A phenylalanine on one helix of the target is the most distinctive residue of the site, a large aromatic ring with aliphatic and polar side chains nearby. The target is a PadR N-terminal domain-containing transcription regulator from Desulfosarcina, possibly a single domain of it, and the binder is a nanobody. All structures and binding outcomes are computed from models of the complex, not measured.

Target sequence: MNRNSVGPAMSQKIFSMNLEVETVSLYLLCCAVADTGAAITRTTLQDKWNGSRASLERELRRLEEKNILCRDDAEAEGYPVYQMVGEKRWR

Starting nanobody: QVQLQESGGGLVQAGGSLRLSCAASGTISNIIAMGWYRQAPGKEREFVAAIVNGRHTDYADSVKGRFTISRDNAKNTVYLQMNSLKPEDTAVYYCAVWQLLGGGGGLPVYWGQGTQVTVSS

Predicted complex (target, then binder):
Amino acid sequence: MNRNSVGPAMSQKIFSMNLEVETVSLYLLCCAVADTGAAITRTTLQDKWNGSRASLERELRRLEEKNILCRDDAEAEGYPVYQMVGEKRWR
Amino acid sequence: QVQLQESGGGLVQAGGSLRLSCAASGTISNIIAMGWYRQAPGKEREFVAAIVNGRHTDYADSVKGRFTISRDNAKNTVYLQMNSLKPEDTAVYYCAVWQLLGGGGGLPVYWGQGTQVTVSS
Repeated sequence: MNRNSVGPAMSQKIFSMNLEVETVSLYLLCCAVADTGAAITRTTLQDKWNGSRASLERELRRLEEKNILCRDDAEAEGYPVYQMVGEKRWR
Repeated sequence: QVQLQESGGGLVQAGGSLRLSCAASGTISNIIAMGWYRQAPGKEREFVAAIVNGRHTDYADSVKGRFTISRDNAKNTVYLQMNSLKPEDTAVYYCAVWQLLGGGGGLPVYWGQGTQVTVSS
């Protein structure tokens, strides 16, 4: 248990869900972006994602399908903002 | 900027054991996780085990109770102790390392070259 957790913390469950390395990597990147206080968006992720744009889109969908990320209603100019979902609600 | 050297693979009879090693070198600060994936011929690559922050471990269901991952932080080396090996464990095993780069530089993953594990019946 992380005594000093203030917001969503990285969950180790990500590794035991038999996800592809790319999916795990995107999750970890989302954790890092959130730790800086930045919104999780395609724009903030793309600059730091070392795969193709297509792979970023695919991996975002995979995380959404598992309910690891969800879209926030607060979109800007057609770009969704993502929120990290607590591990108890991951499927 | 991180280089990985894997070793320890080989041929072993079912029920036997092997220990894989993966040594990280280069610019190795802020490694947040190290792990192992494997790929059998004609199959997709799959997760095997990971160690996070040098202490928290996770395993694929298929290897729980048989495989143990550990890390020597002083040597930046991750190990995979594989016991009670089965023919189904035959694969190329790849070391993976996630490094958080400072200054918003992202979170690259680095791969080893792979080491063959063959389990004969």

Numbering is sequential along each chain and follows no antibody scheme. In the starting design, which is the first lead, the binder's Phe47, Ala50, Val52, Asp58 and Trp98 surround that ring, target Phe15. Binder Tyr37, Val109 and Trp111 rest against target Val21, and binder His56 hydrogen-bonds to target Gln12. Each candidate is made from the current lead and compared with it.

## Candidate 1: G106D

For G106D, the predicted call is worse. Binder Gly106, in the glycine-rich stretch of CDR3, only grazes target Lys48. Aspartate might seem a natural partner for lysine, but the modelled complex becomes too uncertain to assign contacts. The loop may need glycine's flexibility or small size here. The starting design remains the lead.

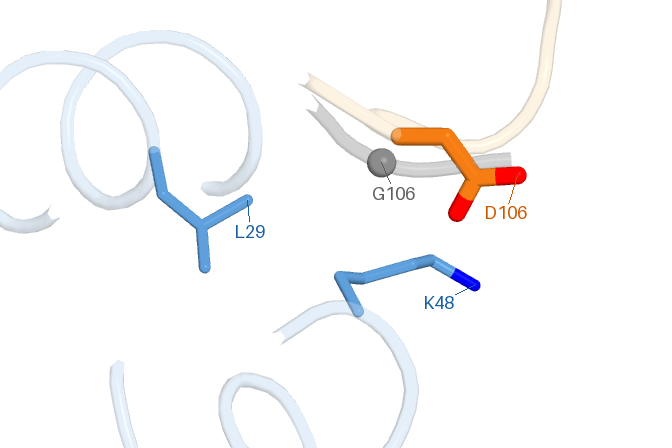
G106D near target Leu29 and Lys48, with the old side chain gray, the new one orange and target residues blue. Dashes in these pictures mark polar contacts in a single prediction; the text goes by what most predictions agree on, which may be fewer bonds.

## Candidate 2: L107M

Predicted binding after L107M is about the same. Binder Leu107, in CDR3, has no consistent target contact at this stage. Methionine reaches target Leu28 and Leu29, and the binder shifts position. These new hydrophobic contacts bring no net gain, so leucine stays.

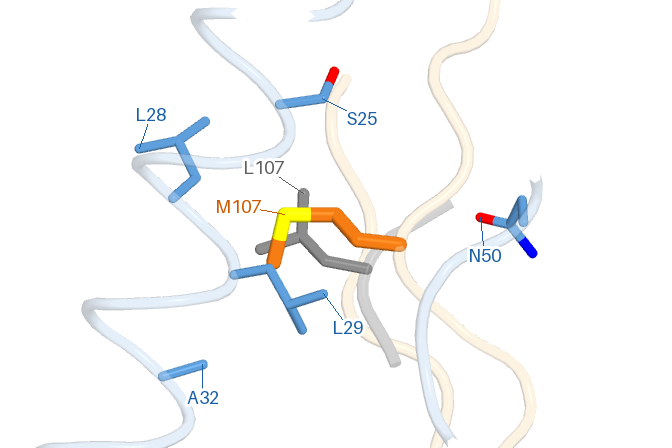
L107M with target Ser25, Leu28, Leu29, Ala32 and Asn50.

## Candidate 3: P108R

With P108R, modelled binding improves over the current lead. Binder Pro108, in CDR3, only skims target Asn50, whereas arginine lies against it. The binder also repositions: its Phe47 meets target Ser16, and its Leu107 settles against target Ser25 and forms a main-chain hydrogen bond with the backbone of target Lys48. Removing proline's rigid ring may let the loop fit more closely. The change is carried forward.

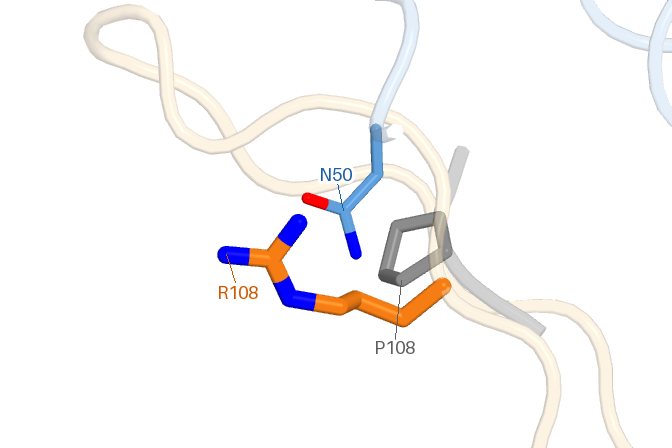
P108R beside target Asn50.

## Candidate 4: R108H

For R108H, the computed call is better. Where arginine simply lies against target Asn50, histidine hydrogen-bonds to it. Binder Leu100 also gains contact with target Leu29 and Lys48, and binder Asp58 bonds to the backbone of target Ser16. A compact ring able to donate or accept a hydrogen bond plausibly suits the asparagine amide better than a long, charged chain. His108 joins the lead.

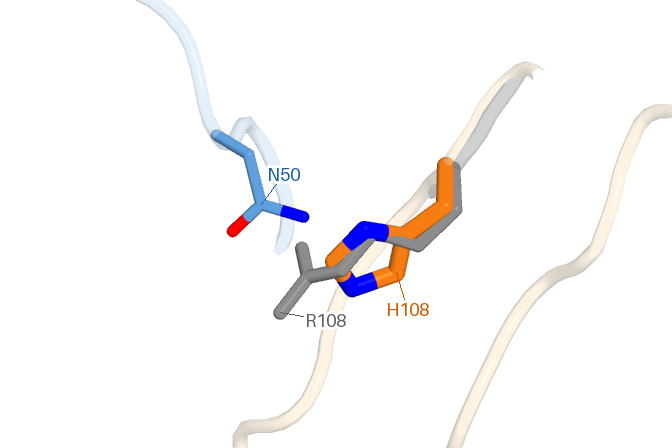
R108H beside target Asn50.

## Candidate 5: T57S

Expected binding after T57S is essentially unchanged. In CDR2, threonine and serine alike make only marginal contact with target Gln12. The lost methyl group appears to do little for the interface, and Thr57 is retained.

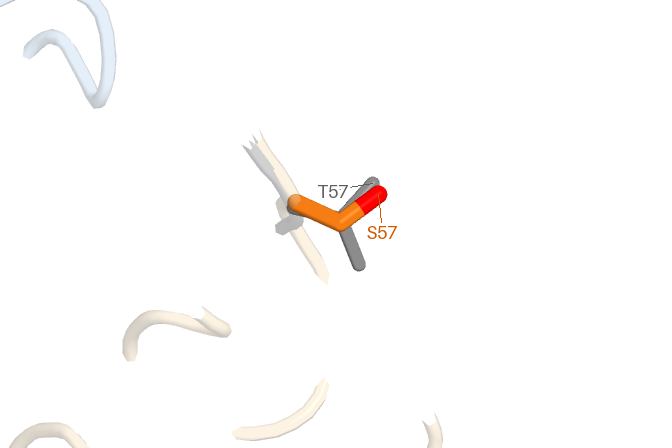
T57S, with no target residue close enough to be drawn.

## Candidate 6: D58G

With D58G, predicted binding deteriorates relative to the current lead. Binder Asp58, in CDR2, rests against target Gln12 and hydrogen-bonds to Ser16, including its backbone. Glycine keeps only a faint contact with Gln12, and binder Phe47 also loses touch with Ser16. The carboxylate probably anchors this edge of the interface. The change is dropped.

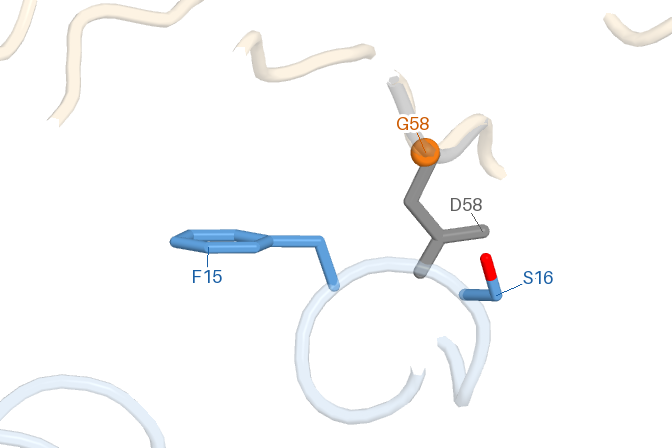
D58G near target Phe15 and Ser16, with the old binder laid onto the new pose.

## Candidate 7: G106W

For G106W, the predicted call is far worse. Binder Gly106 now lies at the fringe of target Lys48 and Asn50, and with tryptophan no reliable binding arrangement emerges. Together with the aspartate result, this suggests that the position has little room for a side chain or needs a backbone shape that favors glycine. Gly106 stays.

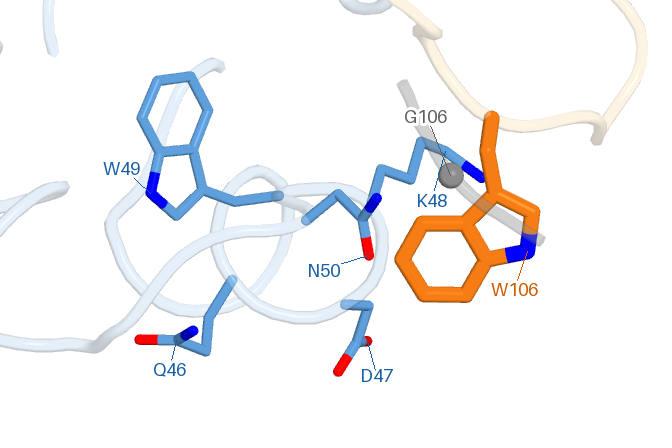
G106W with target Gln46, Asp47, Lys48, Trp49 and Asn50.

## Candidate 8: L100M

Modelled binding after L100M is weaker. Binder Leu100, in CDR3, contacts both target Leu29 and Lys48, while methionine keeps only Leu29. The branched leucine may fill the space between these residues better than a slender, flexible chain, since much of a lysine side chain is also nonpolar. The lead keeps Leu100.

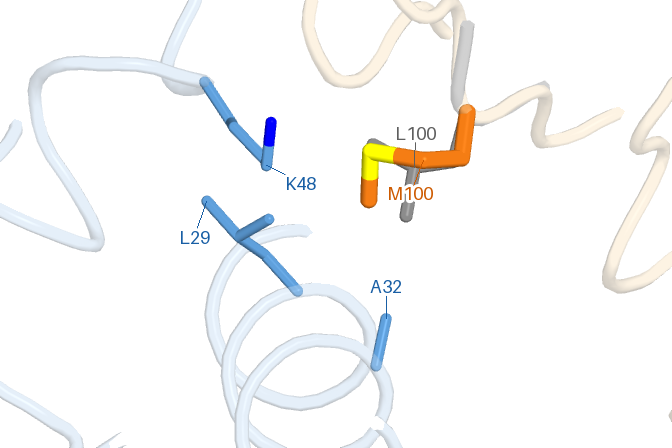
L100M with target Leu29, Ala32 and Lys48.

## Candidate 9: Y59R

With Y59R, computed binding declines from the current lead. Binder Tyr59, in CDR2, only brushes target Ser16, and arginine makes no persistent target contact. Binder Phe47 loses its contact with Ser16 as well. The effect may be indirect, with tyrosine helping to position nearby binder residues. The change is not kept.

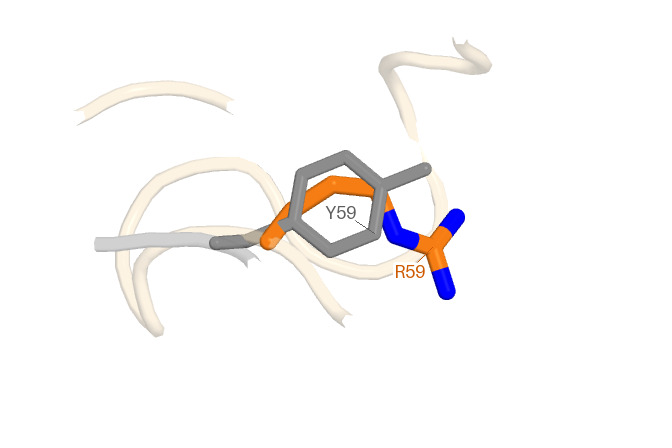
Y59R, with no target residue near enough to be shown.

## Candidate 10: G105Y

For G105Y, the modelled call is worse. Position 105 of CDR3 hydrogen-bonds through its backbone to target Asn50 with either residue, and the tyrosine ring adds no contact. Meanwhile, binder Leu100 comes away from target Leu29 and Lys48. Replacing glycine seems to reshape the loop at the expense of packing elsewhere, and Gly105 is retained.

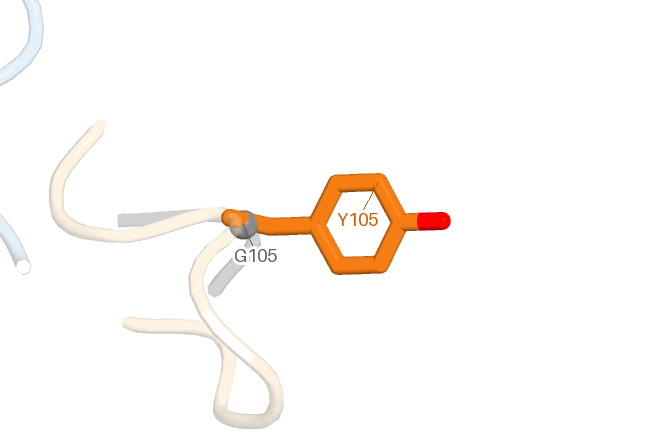
G105Y, with no target residue within drawing range.

## Candidate 11: W98I

Predicted binding after W98I is much weaker. Binder Trp98, in CDR3, spans target Phe15, Ser25 and Leu28 and hydrogen-bonds to Ser25. With isoleucine, the binder has no dependable placement on the target. Isoleucine is hydrophobic but lacks both the breadth of the indole ring and its NH donor, and either loss could contribute. Trp98 stays.

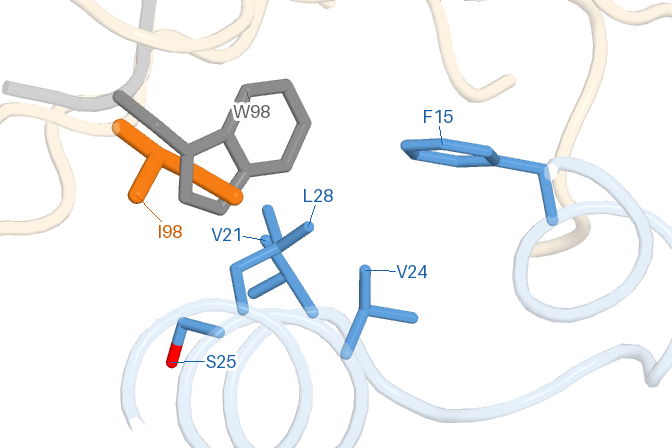
W98I with target Phe15, Val21, Val24, Ser25 and Leu28.

## Candidate 12: L107W

With L107W, expected binding falls far below the current lead. Binder Leu107 now sits against target Ser25, while its backbone hydrogen-bonds to target Asn50 and to the main chain of Lys48. Tryptophan leaves the complex too uncertain to describe. Its rigid bulk probably cannot fit while the backbone stays close enough to make those bonds. The change is discarded.

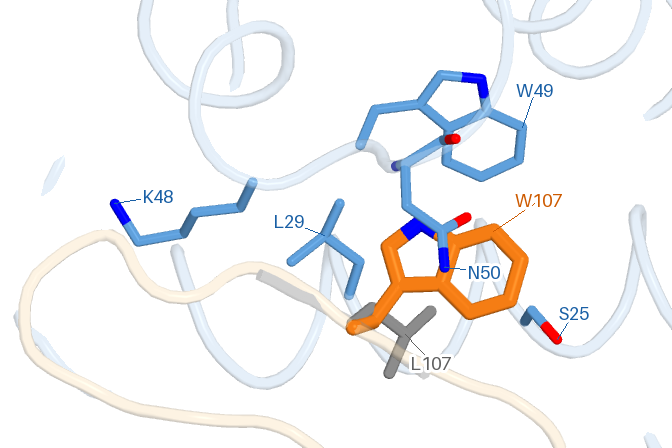
L107W with target Ser25, Leu29, Lys48, Trp49 and Asn50.

## Candidate 13: D58E

For D58E, the predicted call is better. Like aspartate, glutamate at binder position 58 contacts target Gln12 and hydrogen-bonds to Ser16. It gives up the bond to the Ser16 backbone but adds packing against Lys13 and Ser16. Read alongside the glycine result, this suggests that a carboxylate is useful here and that a longer chain fits it to the helix more snugly. Glu58 enters the lead.

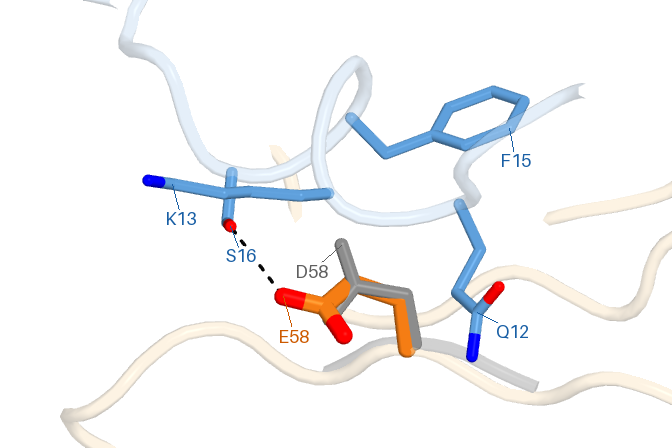
D58E with target Gln12, Lys13, Phe15 and Ser16.

## Candidate 14: L107R

Computed binding after L107R is far weaker. Arginine loses leucine's contact with target Ser25 and its backbone bonds to Lys48 and Asn50, and merely grazes Asn50. Binder Gly105 and His108 also lose their bonds to Asn50, and binder Glu58 leaves target Lys13. New contacts from binder Ile32, His56 and Glu58 to target Leu28, Gln12 and Phe15, respectively, do not compensate.

Position 107 appears to suit a medium-sized nonpolar side chain, although methionine was tolerated only in a design that lacked these backbone bonds. Leu107 stays.

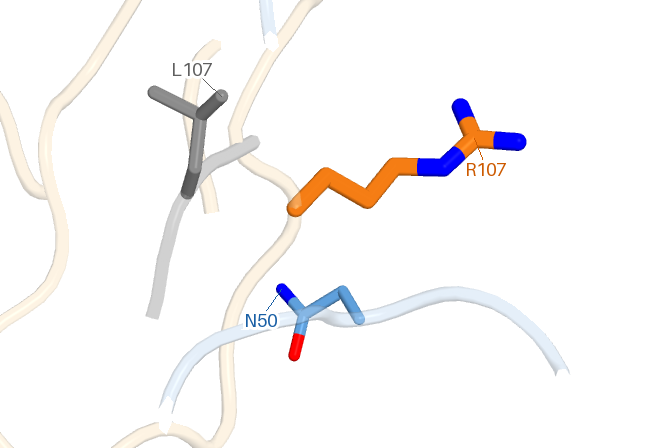
L107R near target Asn50, with the old binder superimposed on the new pose.

## Candidate 15: I32L

With I32L, predicted binding improves over the current lead. Binder Ile32, in CDR1, makes only slight contact with target Leu28 at this stage, whereas leucine nestles against both Leu28 and Ala32. Binder Ala33 gains contact with target Phe15 and binder Val52 with target Gln12, although binder Glu58 loses target Lys13. Leucine branches farther from the backbone, which may help it reach this nonpolar patch. The change is carried forward.

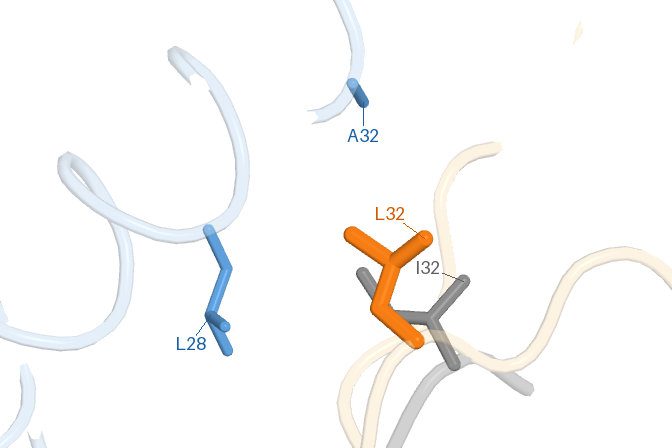
I32L with target Leu28 and Ala32.

## Candidate 16: T57Q

For T57Q, the computed call is no clear difference. Despite its greater length, glutamine at binder position 57 remains as marginal to target Gln12 as threonine is. As with serine, the side chain seems to contribute little, and Thr57 stays.

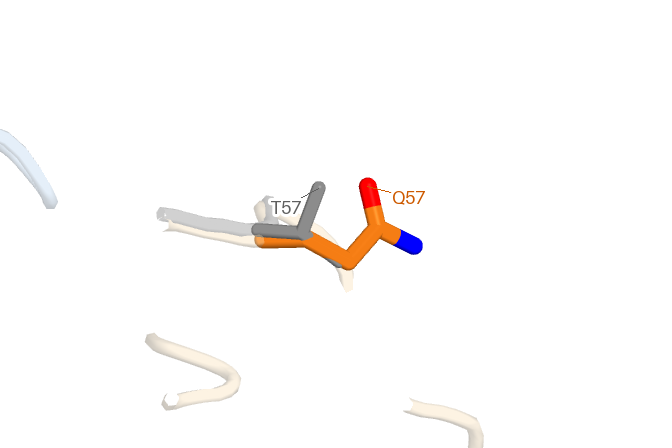
T57Q, with no target residue close enough to appear.

## Final design

The best design overall is candidate 15, which carries I32L + D58E + P108H relative to the start. Its predicted binding is far better than that of the starting nanobody, and its interface is modelled with confidence.

Final sequence: QVQLQESGGGLVQAGGSLRLSCAASGTISNILAMGWYRQAPGKEREFVAAIVNGRHTEYADSVKGRFTISRDNAKNTVYLQMNSLKPEDTAVYYCAVWQLLGGGGGLHVYWGQGTQVTVSS

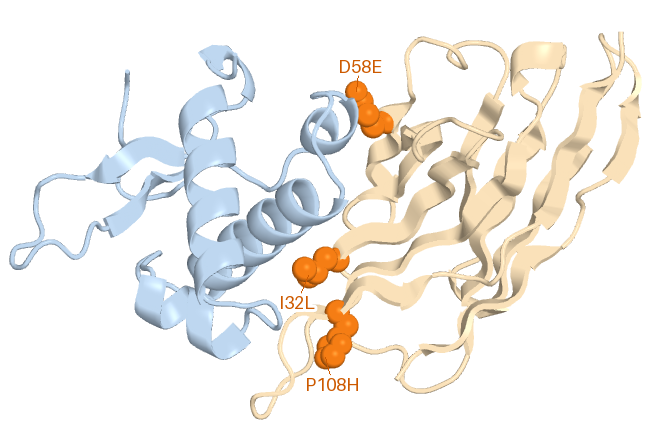
The whole final complex, with the target pale blue, the binder pale orange and the side chains that differ from the start as orange spheres.

## What the predictions favor

The predictions favor a hydrophobic center with polar anchors on either side. Binder Trp98 supplies a broad aromatic ring against target Phe15 and Leu28, along with a hydrogen bond to Ser25. Binder Ala33, Phe47, Ala50 and Val52 complete the enclosure of Phe15, and Tyr37 and Trp111 cover target Val21, though none of these is varied here. Leucine is preferred at binder position 32, facing target Leu28 and Ala32, and at position 100, facing Leu29 and Lys48.

On one side, target Gln12 and Ser16 are best served by an acidic side chain at binder position 58, with glutamate ahead of aspartate. On the other, target Lys48 and Asn50 call for a close-fitting CDR3: glycines at 105 and 106, leucine at 107 with its backbone bonded to the target, and histidine at 108 bonded to Asn50. Position 57 accepts each of the polar residues tried.

The models argue against replacing those glycines, placing a bulky or charged residue at 107, shrinking Trp98, removing the side chain at 58, or exchanging Leu100 for methionine or Tyr59 for arginine. Light contact with the target does not by itself mean that a position is free to change.